Reshaping a minibinder against a nucleotidyltransferase domain

A surface that mixes exposed hydrophobic side chains with acidic ones poses a chemical problem: a binder must cover the greasy parts without stranding charged groups away from water. Such a surface is found on the target here, a polymerase beta nucleotidyltransferase domain-containing protein from Candidatus Berkelbacteria. No binding measurements enter this account, and every structure and outcome is predicted.

Target sequence: MKNTLGKINQEKINEIGEKYDLRFLILYGSASKNKLNEKSDIDIAFFGNDELSFEQQLELSSDLSSNIQIGYRILDLVDLKIANPLLKYEITQGGKLLYGDKTDFADYQVFAFKNYIDGESLRNLEKLMIKKRQKALAGAIT

Starting binder, 68 residues: QELYLFRTPRERRRAEDALLEYARRKGIKNVSRRLARRFVRRFKGRPLSSMSPAERRFVREVLAIMAQ

Co-folded model of the target and the binder:
Amino acid sequence: MKNTLGKINQEKINEIGEKYDLRFLILYGSASKNKLNEKSDIDIAFFGNDELSFEQQLELSSDLSSNIQIGYRILDLVDLKIANPLLKYEITQGGKLLYGDKTDFADYQVFAFKNYIDGESLRNLEKLMIKKRQKALAGAIT
Amino acid sequence: QELYLFRTPRERRRAEDALLEYARRKGIKNVSRRLARRFVRRFKGRPLSSMSPAERRFVREVLAIMAQ
């Protein structure tokens, strides 16, 4: 029973990262957790230092598929730069860095976590402020 | 008048086919239908007026191939 991705040629991954001027290349999802099943895709996120054109993203996907042993599986490529906060958090929290500076990635993981949590905390604070205003108005009437 | 793109499964499949053809013409290997579907879904049900210049360029390329 095979539930893990095959060995990754880091030299080839480094060449791809340099070719596209990537800040990060991240393996996430079931492959990063060693939980592949027969139907699992290979999920990869990228972060370009500059915006990658449509053609560059197609070429990036092609290069990755040719240099990672994905067999019969499909490679699913996501632009981390434009991912929603929840997806950014999931990719960075559970993902394995394939290419990029480890310190920079660690800083980005903190940013993605804070950005996600701050959004939730702001919504909770707003609800609390509404309740406090309602309580103050009710007390003033009495 | 607003033009909403790729609303039906048939339209999306035709757009996916056009994007795969684009890749073939450019010599880009190993482009999956799943990747093509992700790109097409980025524009599903959106009016052209809501798209960035880069998004509009992509959509026009796909539409041009679909018209062939």
């Amino acid at each position: 029973m095979k539930n893990t991705l095959g060995k990754i040629n880091q030299e080839k991954i480094n060449e791809i990262g340099e070719k596209y001027d990537l800040r990060f290349l991240i393996l996430y999802g079931s492959a990063s957790k060693n939980k592949l099943n027969e139907k699992s895709d290979i999920d990869i996120a990228f972060f370009g230092n500059d915006e990658l054109s449509f053609e560059q993203q197609l070429e990036l996907s092609s290069d990755l598929s040719s240099n990672i042993q994905i067999g019969y599986r499909i490679l699913d490529l996501v632009d981390l730069k434009i991912a929603n906060p929840l997806l950014k958090y999931e990719i960075t929290q559970g993902g394995k860095l394939l290419y990029g500076d480890k310190t920079d990635f660690a800083d980005y993981q903190v940013f993605a976590f804070k950005n996600y949590i701050d959004g939730e905390s702001l919504r909770n604070l707003e609800k609390l402020m509404i309740k406090k205003r309602q309580k103050a108005l009710a007390g003033a009437i009495t | 008048q607003e033009l909403y793109l790729f609303r039906t499964p048939r339209e999306r499949r035709r757009a996916e086919d056009a994007l795969l053809e684009y890749a073939r013409r450019k010599g880009i290997k190993n482009v999956s239908r799943r990747l093509a579907r992700r790109f097409v879904r980025r524009f599903k049900g959106r009016p052209l007026s809501s798209m960035s210049p880069a998004e509009r360029r992509f959509v026009r390329e796909v539409l041009a191939i679909m018209a062939q």

The starting design has no reliable modelled position on the target. Each trial alters the baseline, the best design so far, and is compared with it.

Trial 1 makes F58Y in the binder's third helix, and the resulting sequence is predicted to bind about as tightly as the baseline. The added hydroxyl leaves the pose uncertain, so there are no dependable contacts to compare. The baseline stays.

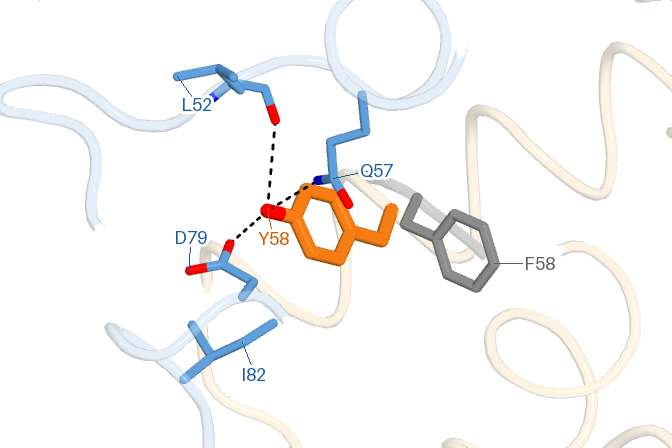
F58Y near target L52, Q57, D79 and I82, with the old binder overlaid on the new pose; old side chains are gray, new ones orange and target residues blue. The close-ups each come from a single predicted structure, whose polar contacts are dashed; a bond that most other predictions lack is treated as absent in the text.

Trial 2 combines R34Y and F39Y in the second helix. According to the structural model, the pair decreases binding. It removes a positive charge and makes one ring more polar, but neither design docks convincingly, so contacts cannot explain the loss. Both changes are dropped.

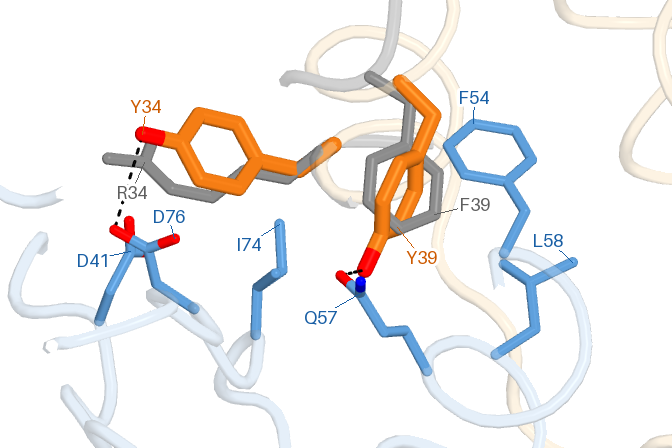
R34Y and F39Y with target D41, F54, Q57, L58, I74 and D76.

Trial 3 places S32M in the loop before the second helix. Carrying it, the binder is predicted to bind less well than the baseline. A longer, greasier side chain replaces a small polar one, but the pose remains unresolved and the cause unclear. Serine stays.

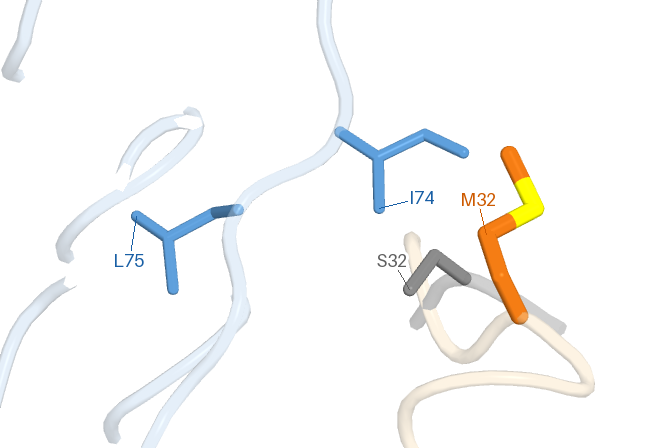
S32M with target I74 and L75.

Trial 4 makes E55N in the third helix, which in the computed run appears to boost binding greatly. A credible pose emerges, with binder N55 resting against target S53 and F54 and hydrogen bonding to the backbone of F54. Removing a negative charge near an acidic surface probably helps, as does gaining a short amide that can donate a hydrogen bond. This becomes the baseline.

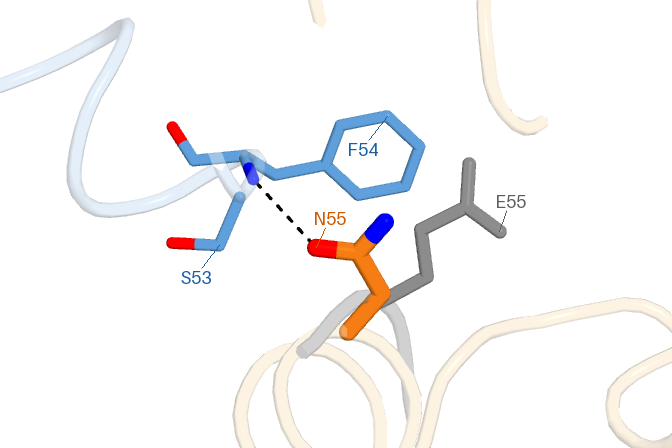
E55N beside target S53 and F54, with the old binder overlaid on the new pose.

Trial 5 brings together R34Y and R38N in the second helix with N55Q in the third. This sequence is predicted to bind far more loosely, and its pose is no longer trustworthy. In the baseline, binder R34 forms a salt bridge with target D41 and touches I74, while binder R38 pairs with both D41 and D76. Losing both charges while lengthening the amide at 55 may remove several anchors at once. None of the changes is kept.

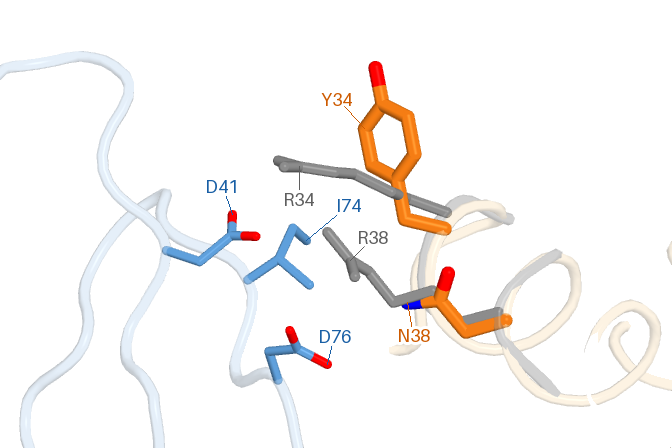
R34Y and R38N near target D41, I74 and D76, with the variant overlaid on the earlier pose.

Trial 6 tests R34K alone in the second helix, and the model indicates increased binding. Arginine pairs with target D41 and leans on I74, whereas lysine bridges D41 and D76 and lies against D76. Its compact charged tip may fit better between the two acids. Although binder N30 loses a hydrogen bond to target S66, K34 joins the baseline.

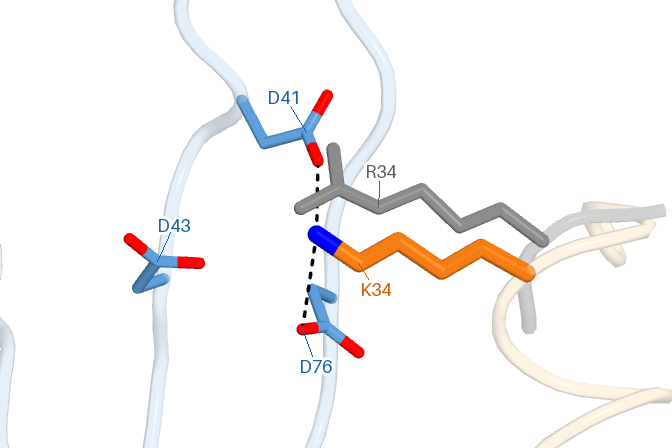
R34K with target D41, D43 and D76.

Trial 7 introduces N55A in the third helix. With it, the binder is impaired in predicted binding. Alanine still touches target F54 but has no side-chain donor for its backbone. Elsewhere, binder R42 loses a hydrogen bond to target Q57, and binder Y22 gains contact with target L58. The result suggests that asparagine offers more than the mere absence of charge, and it stays.

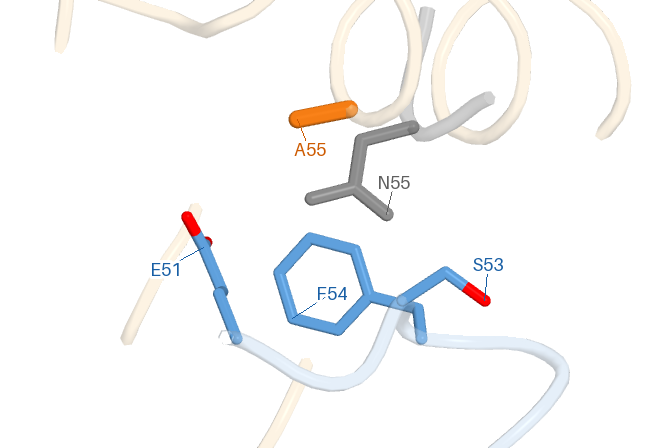
N55A with target E51, S53 and F54.

Trial 8 pairs F43L in the second helix with R46Q in the following loop. By the run's predictions, the pair appears to boost binding. Leucine keeps the contact that phenylalanine makes with target F54, while glutamine gives up arginine's glancing touch on that ring. An aliphatic side chain evidently suffices at 43, but these contacts do not explain the gain. Both changes are carried forward.

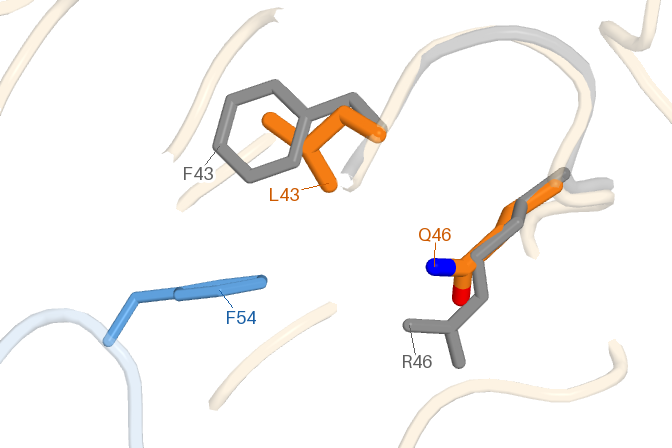
F43L and R46Q with target F54.

Trial 9 makes N30G in the loop between the first two helices, and the sequence is expected to bind with much the same tightness. Asparagine rests on target S65, while glycine forms a backbone hydrogen bond to target S61. One small contact seems to compensate for the other, and the baseline keeps N30.

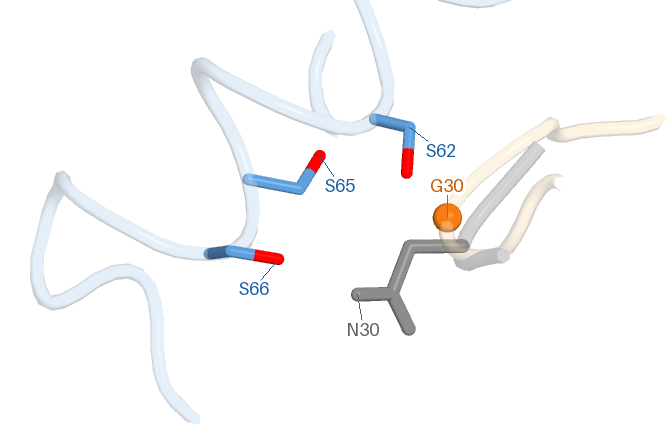
N30G with target S62, S65 and S66.

Trial 10 restores two starting residues, through K34R in the second helix and N55E in the third. According to the model, binding decreases sharply. Arginine retains lysine's salt bridges to target D41 and D76. Glutamate, however, loses asparagine's contacts and sits near the like charge of target E51. Repulsion is a plausible cause, though both changes undo earlier gains and either may contribute. The baseline stands.

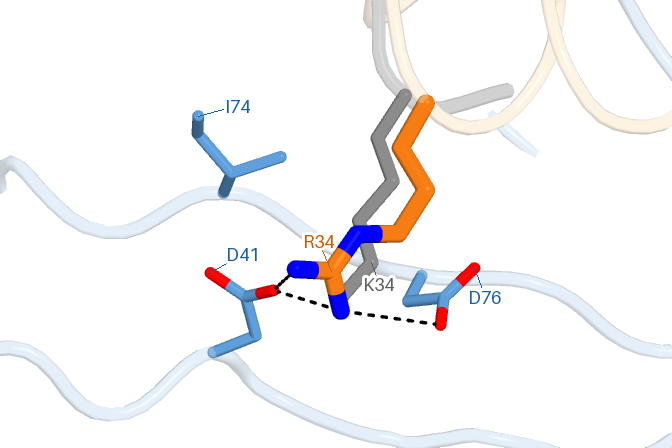
K34R with target D41, I74 and D76.

Trial 11 combines K29Y in the first loop with N55F in the third helix. Carrying both, the binder is severely impaired in predicted binding. The backbone hydrogen bond from binder position 29 to target S62 disappears, as does the one from position 55 to the target backbone. Neither new ring finds a lasting partner, and binder F58 loses contact with target L58. Both changes are discarded.

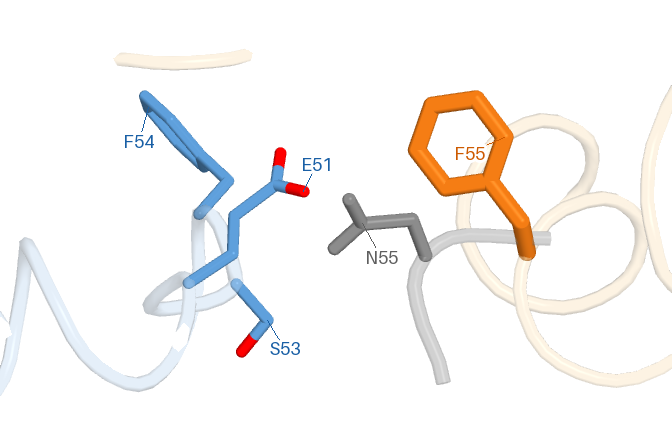
N55F with target E51, S53 and F54.

Trial 12 makes L35F in the second helix, with A54S and F58Y in the third. In the computed run, the set appears to compromise binding heavily. Binder F35 reaches beyond target L58 to Q57 and L77 and adds a backbone hydrogen bond to D76. Binder position 54 still only grazes target S53, and position 58 still meets target F54 and L58. Meanwhile, the binder's first loop rearranges its contacts, and its L19 and Y22 lose packing on target L58 and E55, respectively. The larger ring at 35 may displace its neighbors, but it is not tested alone. The set is dropped.

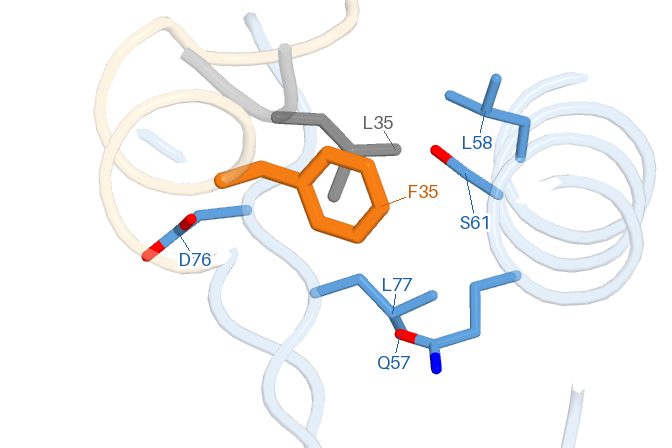
L35F with target Q57, L58, S61, D76 and L77.

Trial 13 introduces Y22F in the first helix, K29P in the first loop and F39I in the second helix. This sequence is predicted to bind more tightly. Binder F22 gives up tyrosine's hydrogen bond to target E55 but packs against both E55 and L58. Proline preserves the backbone hydrogen bond to target S62 and may stiffen the loop. Isoleucine keeps target F54 and L58 covered while releasing Q57. The hydrophobic fit may be better, though no single change can take the credit. All three enter the baseline.

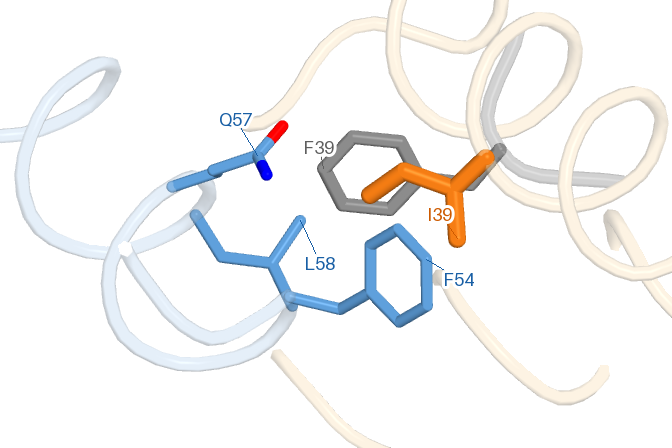
F39I with target F54, Q57 and L58.

Trial 14 tests L35Y and R42F in the second helix with N55L in the third. The structural model shows a large decrease in binding. Binder Y35 hydrogen bonds to target Q57 and spreads across L58, S61 and L77, while F42 touches target F54 and I82 just as arginine does. Leucine at 55 cannot make asparagine's hydrogen bond, and binder L19 and L43 lose their hydrophobic partners. Added contacts seem not to repay these losses, and the baseline is retained.

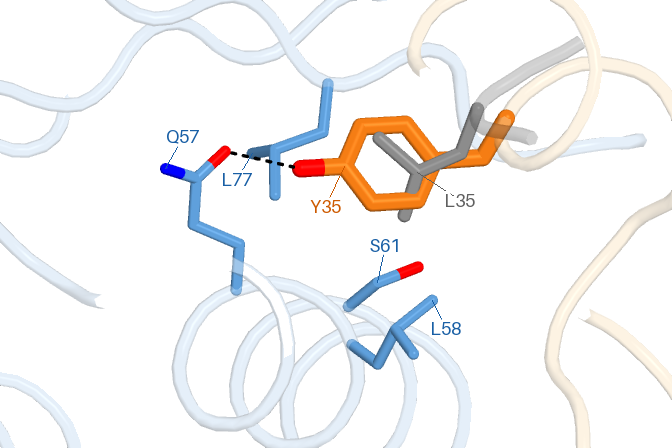
L35Y with target Q57, L58, S61 and L77.

Trial 15 pairs V31F in the first loop with K34W in the second helix. With these, the binder falls far below the baseline in predicted binding. Phenylalanine meets target L58 as valine does, but binder L19 loses its contact there. Tryptophan only brushes target D76, so both of lysine's salt bridges vanish, a likely contributor to the loss. Neither change is kept.

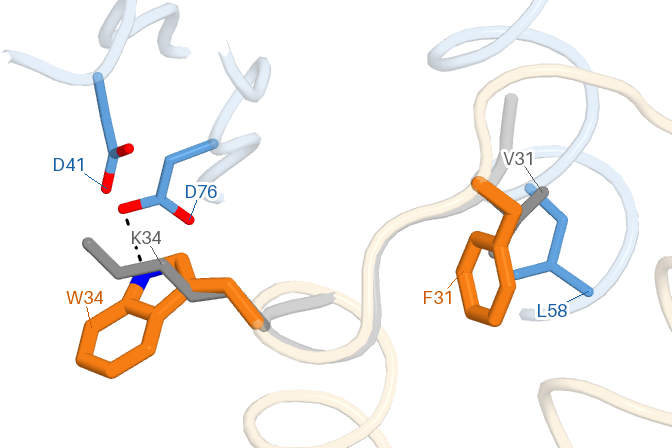
V31F and K34W with target D41, L58 and D76.

Trial 16 makes N55Y alone in the third helix, which in the calculations appears to compromise binding severely. Tyrosine touches target F54 and hydrogen bonds to E51, but the bond to the F54 backbone is gone. Binder R42 gains a salt bridge to target E51, while binder K26 loses its bridge to target E55. A long aromatic side chain apparently cannot replace the short amide, even with new polar partners. N55 stays.

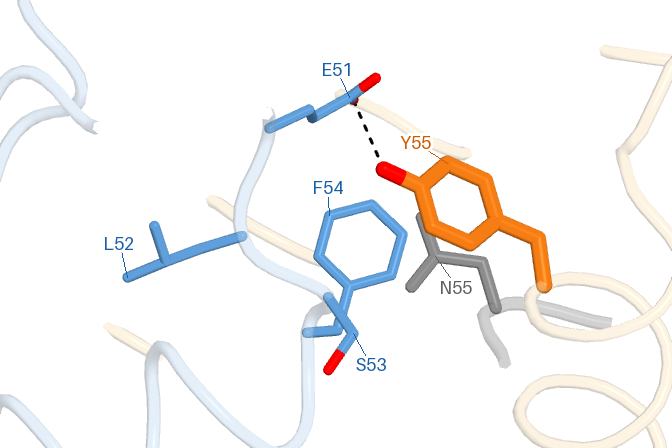
N55Y with target E51, L52, S53 and F54.

Trial 17 combines K26H in the first helix with R38K in the second. The sequence is predicted to bind about as tightly as the baseline. Histidine only skims target E55, where lysine makes a salt bridge. Binder K38 keeps the bridge to target D76 and trades packing on V78 for a hydrogen bond to the L77 backbone. The effects may be small or may cancel, and the baseline is unchanged.

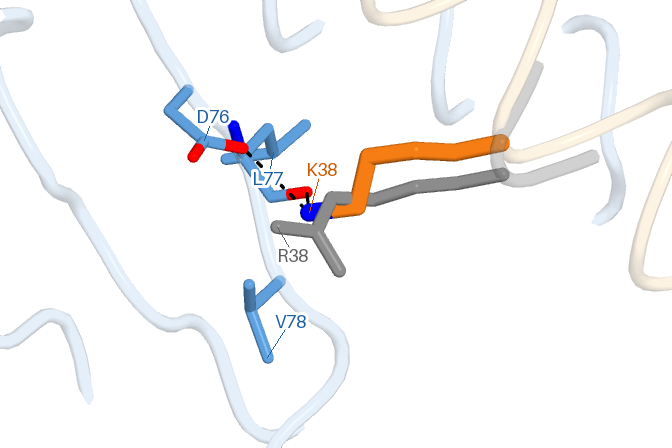
R38K with target D76, L77 and V78.

The best design overall is that of trial 13, carrying Y22F, K29P, R34K, F39I, F43L, R46Q and E55N. Its interface is modelled with confidence, and its predicted binding is far better than at the start.

Final sequence: QELYLFRTPRERRRAEDALLEFARRKGIPNVSRKLARRIVRRLKGQPLSSMSPANRRFVREVLAIMAQ

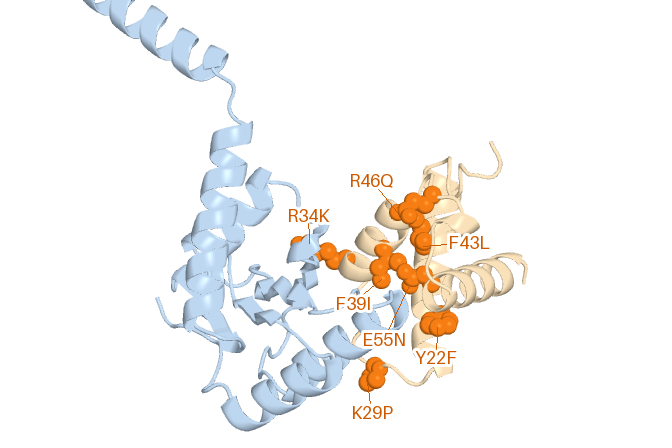
The final complex, with the target pale blue, the binder pale orange and side chains that differ from the start as orange spheres.

For this target, the predictions favor a hydrophobic cover over F54 and L58, edged with polar anchors. Binder L19, F22, I28, V31, L35 and I39 surround target L58, while binder I39, R42, L43 and F58 meet target F54. Positive charges belong at binder positions 34 and 38, facing the target's aspartates, with lysine preferred at 34. The first loop contributes a backbone hydrogen bond to target S62, which proline at 29 preserves. Binder positions 26 and 30 appear more forgiving.

The clearest preference is for asparagine at binder position 55, short, neutral and able to hydrogen bond to the backbone of target F54. The predictions argue against an acid there, close to target E51, and against alanine or a bulky replacement. They also discourage aromatic rings at binder positions 34 and 35, although these appear only alongside other changes.